# What a Phage-Tail Protein Asks of a Minibinder, One Side Chain at a Time

The target is the tail terminator from Streptomyces, shown here in a sequence that may be one domain of it.

Target sequence: MSFLPDVVDGLARLLDEQDIGTYRPDGLYAEGETAITDTVMPEAPDRAIVLTAYPVQESATLTDTVLAVQVRTRAGPDPREAAALDDDVFAVLQSLGPRTFGSARVSLIYRFSAASLGTDANGRHERTSNYRVRAHRPHPRLE

Starting binder, a 71-residue minibinder: SLREFFRRMFADFTERQLENFLRTMLNNAREAAIAAGEDGDDEDTVLAQLDPDMRDNVQVAQEMLREMRRQ

Predicted complex (target, then binder):
């Protein structure tokens, strides 16, 4: 089962397709790029969009689940740059219609929290936004 | 576990970033409590305004901040 990784991979590729950033899951990022990564905030480049998925336990059926995805954005010393990245991600994800990302059938995505994080140790501004993701997972086969 | 996921999410946060996250989340929840006519100075009442998973997220962040301050 690769449910959470498929959601992250799908969202990261979508953001890349929309020119919000560059997703290189098996490669390195150049200085001028906006890096899209899964879970790990890179040392460089300064501009980054980090996606971290986590499960939200529901009392619904085994195939109807709610996930969350933290989107952490970072840019340079001007706080408006990280805010603009966060807004660009919101514009793509908030209105997203039904999609299939590998093993996950996503029906609804919406932001339910957002916060400014101030600066990291190198003076780069960060923000965090959390999106709730309603998805369907194929029913596990019983052996 | 969920707690392990939340700790991983905050692992790269500086102390200041955790403080900023907590301030924003708790201030928004306090404003919601006041708008609902409840006591904005009562921590349990404020935390009740957060969705359950975000409440757990905030609590883990609070724990990690306390740990950082002891170092």
């Amino acid at each position: 089962m690769s449910f959470l990784p498929d959601v992250v991979d799908g969202l990261a590729r979508l953001l890349d397709e929309q020119d919000i950033g560059t997703y290189r899951p098996d490669g390195l990022y150049a200085e001028g790029e906006t890096a899209i990564t899964d879970t790990v905030m890179p040392e460089a480049p300064d501009r980054a969009i980090v996606l971290t998925a986590y499960p939200v336990q529901e009392s619904a059926t085994l195939t109807d689940t709610v996930l969350a995805v933290q989107v952490r954005t970072r840019a340079g010393p001007d706080p408006r740059e990280a805010a603009a990245l966060d807004d660009d991600v919101f514009a793509v994800l908030q209105s997203l219609g039904p999609r299939t990302f590998g093993s996950a059938r996503v029906s609804l995505i919406y932001r339910f929290s957002a916060a400014s994080l101030g600066t990291d140790a190198n003076g780069r501004h960060e923000r965090t936004s959390n999106y709730r993701v309603r998805a369907h997972r194929p029913h596990p086969r019983l052996e | 576990s969920l707690r392990e996921f939340f700790r991983r999410m905050f692992a790269d946060f500086t102390e200041r970033q955790l403080e900023n996250f907590l301030r924003t989340m708790l201030n928004n929840a306090r404003e919601a409590a006041i708008a609902a006519g409840e006591d904005g100075d009562d921590e349990d009442t404020v935390l009740a305004q957060l969705d359950p998973d975000m409440r757990d997220n905030v609590q883990v962040a609070q724990e990690m901040l306390r740990e950082m301050r002891r170092q």

Every structure and every binding outcome described here comes from computation, and nothing has been measured in a laboratory.

## Helix 4 and helix 2 against the target's strands

The first variant has aspartate in place of Met54. This binder residue sits on helix 4, where its long, greasy side chain rests against the target's Phe112. The substitution is expected to hurt binding, so the starting design remains the reference. With Asp54, the model no longer settles on a trustworthy placement of the binder. A likely reason is that a short, charged side chain is a poor partner for an aromatic ring.

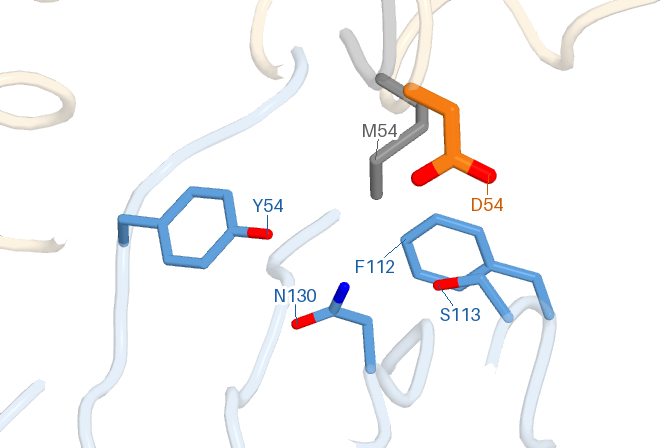
Aspartate in place of the binder's Met54, with the old side chain in gray, the new one in orange, and the target's Tyr54, Phe112, Ser113 and Asn130 in blue. Only one of the repeated predictions is pictured each time, with dashes for its possible hydrogen bonds; the text follows the consensus of the predictions, so the two can differ.

The next variant has leucine in place of Phe21. The phenylalanine is on helix 2 of the binder and touches the target's Thr128. This substitution is predicted to strengthen binding, and the variant becomes the reference. Leu21 now meets the target's Leu117 instead. Elsewhere, the binder's Leu2 gains contact with the target's Tyr54, while Met9 loses its contact there and Met25 lets go of the target's Ser113. Leucine is smaller than phenylalanine and still hydrophobic, which probably suits a leucine neighbor.

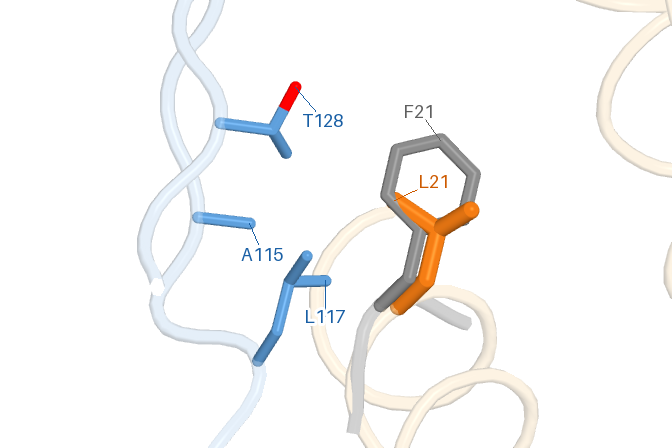
Leucine in place of the binder's Phe21, shown with the target's Ala115, Leu117 and Thr128.

## The loop after helix 1, and two polar anchors

Now threonine takes the place of Phe13, in the loop between helices 1 and 2. The phenylalanine lies against two target residues, Arg72 and Leu117. The variant comes out behind in the prediction, and the reference stays as it was. The binder is modelled in a different pose, with Thr13 against the target's Tyr110. The small threonine offers much less surface than an aromatic ring, which may be why the original arrangement is not kept.

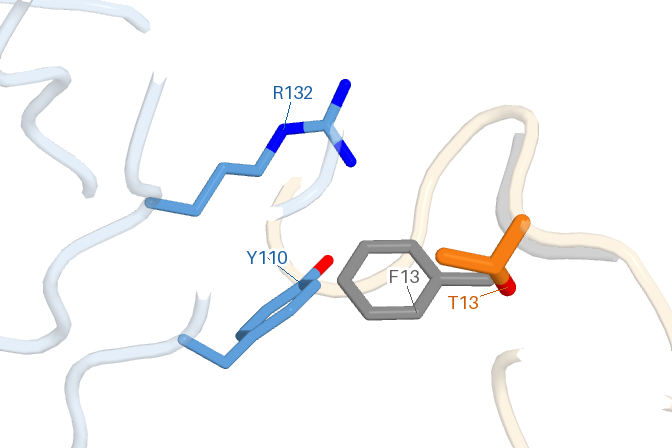
Threonine in place of the binder's Phe13, with the old binder laid onto the new pose and the target's Tyr110 and Arg132 drawn.

The following variant carries two substitutions: asparagine in place of Gln17, on helix 2, and glutamate in place of Asp53, on helix 4. Gln17 touches the target's Leu117 and hydrogen-bonds to its Glu126. Asp53 forms a salt bridge with the target's Arg132, hydrogen-bonds to its Tyr54 and also touches its Val56. Together, the changes are expected to reduce affinity sharply, and the reference does not change. Neither new residue has a reliably modelled position on the target. Both substitutions keep the chemical group and alter the side chain's length by one carbon, so reach may matter here, but the pair cannot show which change does the damage.

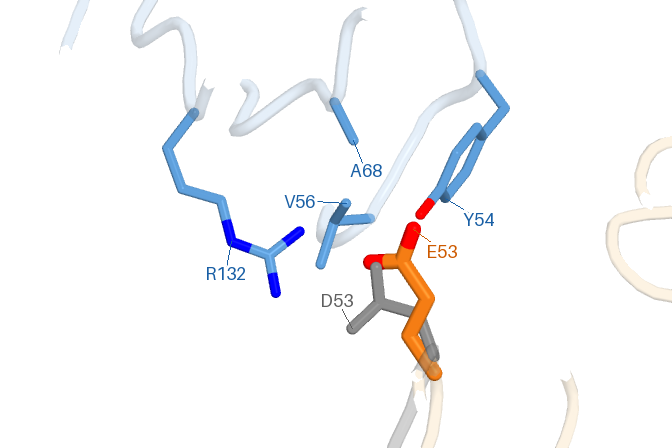
Glutamate in place of the binder's Asp53, laid onto the earlier design's pose, with the target's Tyr54, Val56, Ala68 and Arg132.

## Helix 1 over Tyr54, and its neighboring loop

Another double variant places isoleucine at Phe5, on helix 1, and threonine at Asp12, in the loop that follows. Phe5 touches the target's Thr52 and Tyr54, while Asp12 forms a salt bridge with the target's Arg72. The pair comes out ahead in the prediction and is carried forward as the reference. Ile5 keeps the contact with Tyr54 but not the one with Thr52, and Thr12 replaces the salt bridge with a hydrogen bond to Arg72. Met9 also regains contact with Tyr54, while Asp53 loses its hydrogen bond there. The gain belongs to the pair, since nothing here separates the two changes.

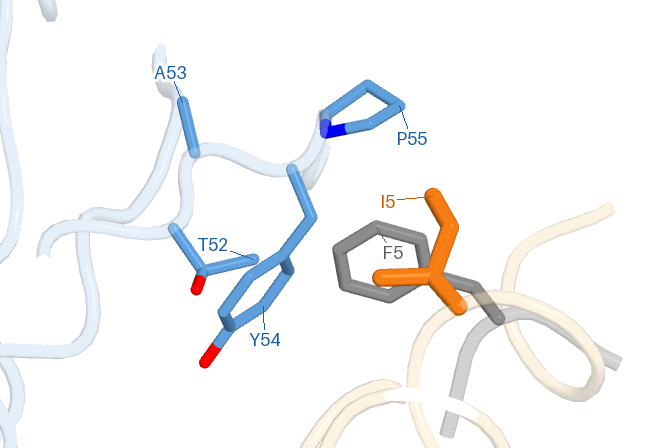
Isoleucine in place of the binder's Phe5, with the target's Thr52, Ala53, Tyr54 and Pro55.

Back at the loop, tryptophan stands in place of Phe13, which still touches the target's Arg72 and Leu117. This substitution is predicted to weaken binding, so the reference holds. Yet Trp13 keeps both contacts and adds the target's Thr128, and Ile5 gains the target's Pro55. The contacts do not explain the drop; the extra bulk may simply fit less well. More contacts, in any case, need not mean a better predicted binder.

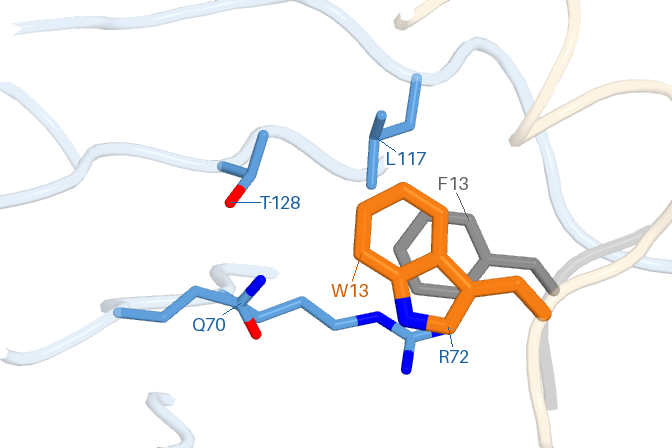
Tryptophan in place of the binder's Phe13, with the target's Gln70, Arg72, Leu117 and Thr128.

On helix 4, glycine now replaces Met54, whose side chain touches both Tyr54 and Phe112 of the target. The change is expected to hurt badly, and the reference is kept. The model again loses a dependable placement. Glycine has no side chain to cover those two aromatic residues, which is the simplest explanation.

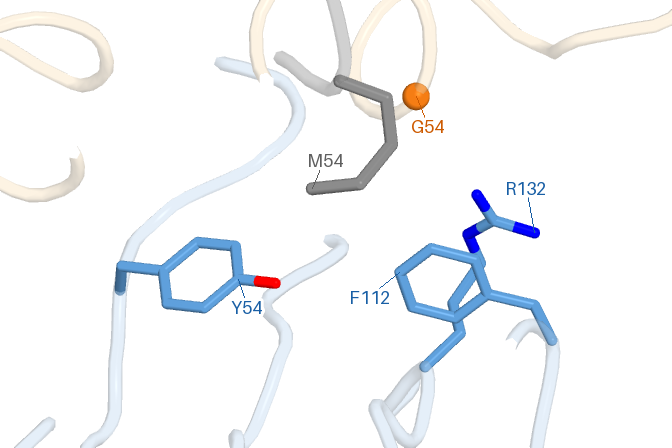
Glycine in place of the binder's Met54, with the target's Tyr54, Phe112 and Arg132.

Near the start of helix 1, arginine takes the place of Leu2, which touches the target's Tyr54. The variant is expected to enhance affinity and becomes the reference. Arg2 lies against the target's Pro55, and its side chain hydrogen-bonds to the backbone of Pro55 and Val56. A long, polar side chain can plausibly use this stretch of exposed backbone in a way that leucine cannot.

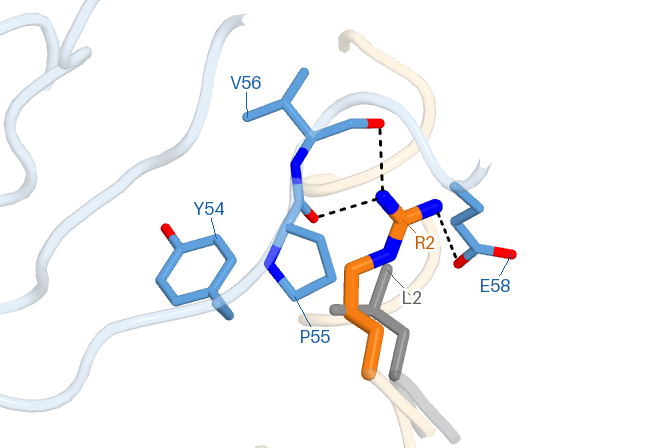
Arginine in place of the binder's Leu2, with the target's Tyr54, Pro55, Val56 and Glu58.

## The helix 4 edge and the hydrophobic middle

Glutamate in place of Asp56 comes next. This aspartate is on helix 4 and has no steady contact with the target. Even so, the substitution is predicted to weaken binding, and the reference remains. Glu56 makes no steady contact either, but its surroundings shift: Arg2 loses its hydrogen bond to the backbone of Val56, and both Asp53 and Met54 lose contact with the target's Tyr54. Asp51 gains Phe112 and Met54 gains Asn130. Whether these shifts cause the drop is unclear.

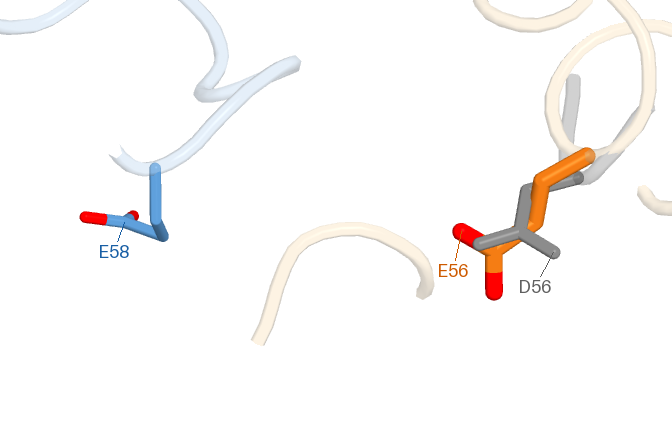
Glutamate in place of the binder's Asp56, with the target's Glu58.

The next variant has phenylalanine in place of Ile5, the helix 1 residue now resting on the target's Tyr54. It falls far behind in the prediction, leaving the reference unchanged. No reliable placement remains. This change is made alone, so it shows that isoleucine matters at this position in the current design, although the starting binder was modelled with phenylalanine there. The larger ring may no longer fit among the altered neighbors.

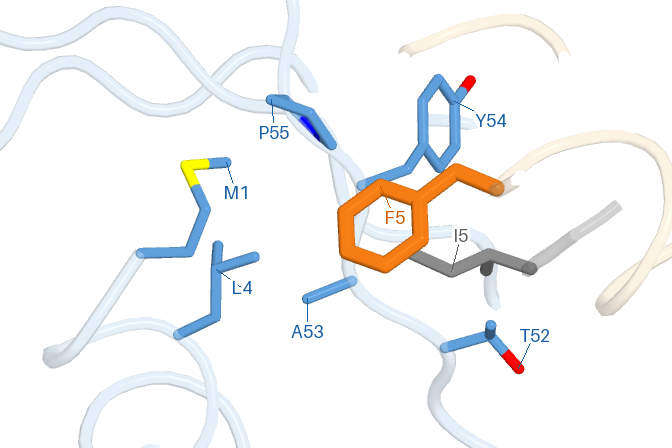
Phenylalanine in place of the binder's Ile5, with the target's Met1, Leu4, Thr52, Ala53, Tyr54 and Pro55.

On helix 2, aspartate replaces Leu21, which touches the target's Leu117. The substitution is expected to reduce affinity strongly, and the reference stands. The binder's modelled position becomes unreliable. Setting a negative charge against a hydrophobic residue is the probable problem.

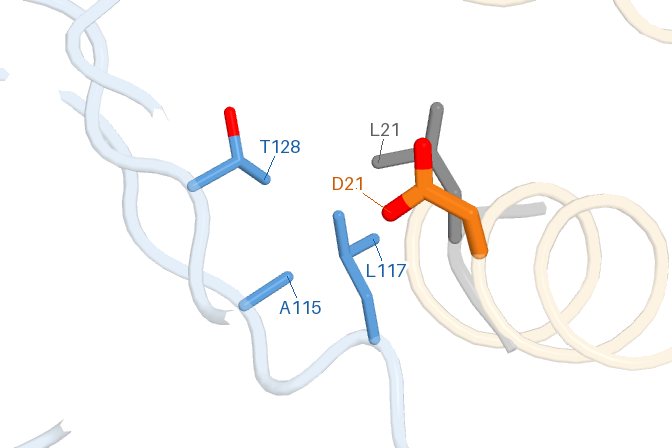
Aspartate in place of the binder's Leu21, laid onto the earlier design's pose, with the target's Ala115, Leu117 and Thr128.

Lysine in place of Arg2 tests the residue that touches Pro55 and hydrogen-bonds to the backbone of Pro55 and Val56. Predicted binding is about level, and the reference is retained. Lys2 keeps the contact and the hydrogen bond at Pro55 but loses the one at Val56. Asp53 and Met54 also lose Tyr54, just as they do with Glu56, so those losses alone do not settle an outcome. Both side chains are long and positively charged, which likely explains why they trade so evenly.

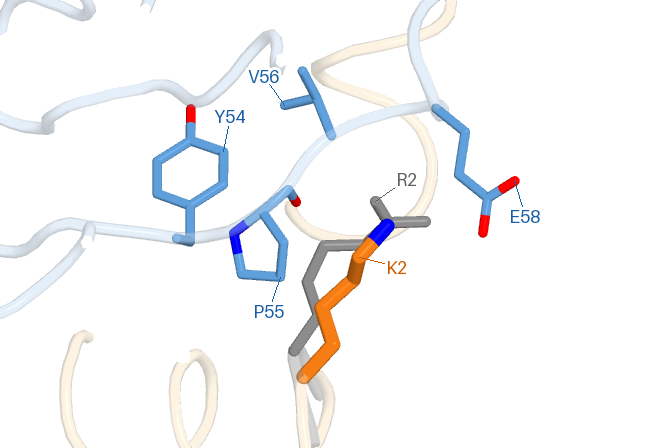
Lysine in place of the binder's Arg2, with the target's Tyr54, Pro55, Val56 and Glu58.

Tyrosine now takes the place of Asp53, which touches the target's Tyr54 and Val56 and pairs with Arg132. The substitution is expected to hurt severely, and the reference is unchanged. The model offers no dependable pose. Tyrosine lacks the negative charge that pairs with Arg132, and it is much bulkier; either could be responsible.

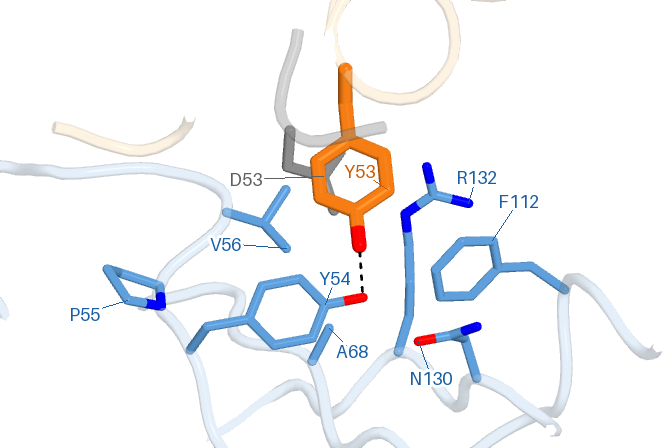
Tyrosine in place of the binder's Asp53, with the target's Tyr54, Pro55, Val56, Ala68, Phe112, Asn130 and Arg132.

## Helix 2's polar contact and the end of helix 4

Valine in place of Gln17 changes a residue that touches the target's Leu117, Thr119 and Asp120 and hydrogen-bonds to Glu126. The variant is predicted to bind far more weakly, so the reference stays. Its placement is not trustworthy. Valine can offer a hydrophobic surface but has no side-chain group to hydrogen-bond with Glu126, a likely cost.

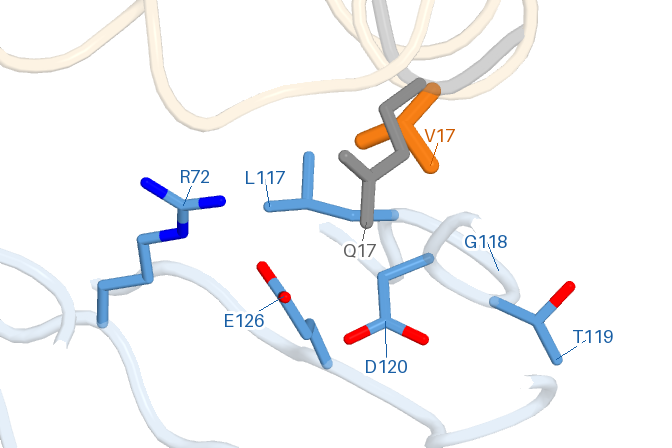
Valine in place of the binder's Gln17, laid onto the earlier design's pose, with the target's Arg72, Leu117, Gly118, Thr119, Asp120 and Glu126.

A further double variant has tyrosine in place of Phe13 and histidine in place of Gln17. Before the change, Phe13 touches Arg72 and Leu117, and Gln17 makes the contacts just described. The prediction shows essentially no change, and the reference is kept. Tyr13 holds both old contacts and adds a hydrogen bond to the target's Gln70. His17 still touches Leu117, Asp120 and Glu126, and hydrogen-bonds to the backbone of Thr119. These residues preserve the aromatic and polar character of the originals, but the pair could hide opposing effects.

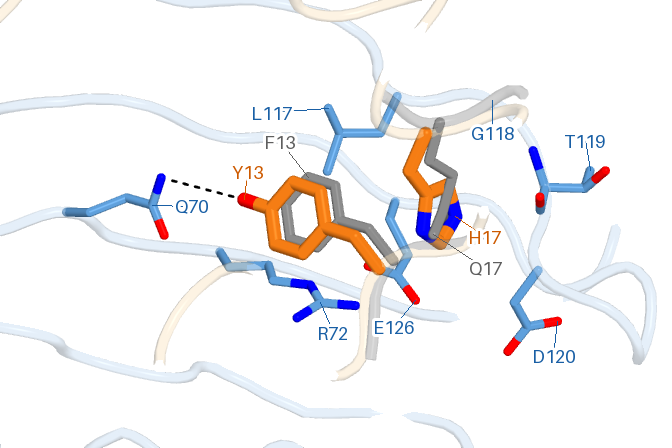
Histidine in place of the binder's Gln17 and tyrosine in place of its Phe13, with the target's Gln70, Arg72, Leu117, Gly118, Thr119, Asp120 and Glu126.

The last variant has glutamine in place of Asn57, a helix 4 residue with no steady contact with the target. It is expected to help, and it becomes the reference. Gln57 hydrogen-bonds to the target's Tyr54, although Gln17 loses Asp120 and Met54 loses Tyr54. Glutamine has the same polar group on a longer side chain, so added reach is a reasonable explanation.

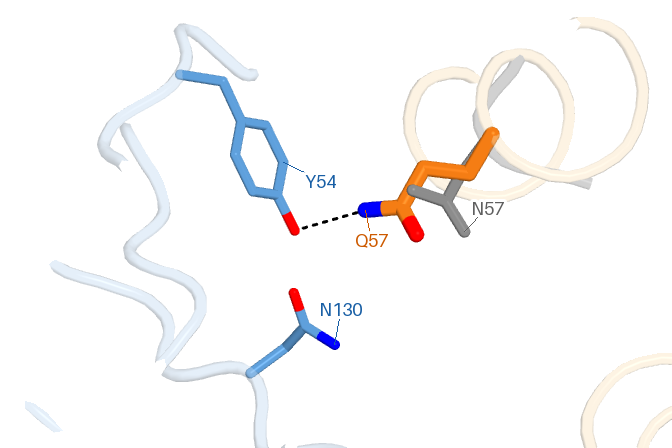
Glutamine in place of the binder's Asn57, with the target's Tyr54 and Asn130.

This last variant is the best design overall, and it is predicted to bind far better than the starting one. It carries Arg2, Ile5, Thr12, Leu21 and Gln57.

Final binder: SRREIFRRMFATFTERQLENLLRTMLNNAREAAIAAGEDGDDEDTVLAQLDPDMRDQVQVAQEMLREMRRQ

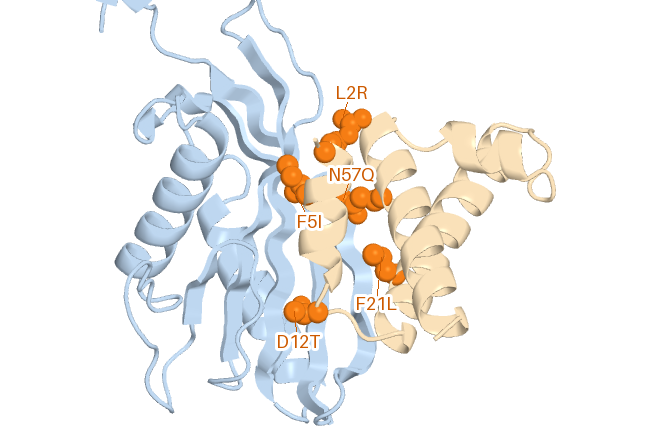
The whole final complex, with the target in pale blue, the binder in pale orange, and the side chains that differ from the start as orange spheres.

## What this target wants from a binder

The predictions favor a hydrophobic core with polar contacts around it. Over the target's Tyr54, isoleucine is favored at position 5 in the improved design, and the longer methionine at 54 also covers Phe112; aspartate and glycine both fare worse there. Near Leu117, leucine is favored at 21, with phenylalanine behind it and charged aspartate a poor choice. Position 13 favors a mid-sized aromatic: threonine and tryptophan fall behind, while tyrosine holds level only alongside histidine at 17.

The polar positions are just as particular. Position 2 favors a long, positively charged side chain that reaches the backbone around Pro55. Position 17 favors glutamine facing Glu126; valine does badly, and histidine is tested only with Tyr13. Aspartate is favored at 53, opposite Arg132. Tyrosine fails there in the prediction, while glutamate at 53 and asparagine at 17 are tested only together. Threonine at 12 arrives with Ile5, so its own share is unknown.

At the helix 4 edge, glutamine at 57 is favored for its link to Tyr54, while lengthening Asp56 is not. The broad advice is to avoid placing negative charge against Phe112 or Leu117, to avoid removing the side chain at 54, and not to assume that a larger residue or a longer contact list means stronger predicted binding.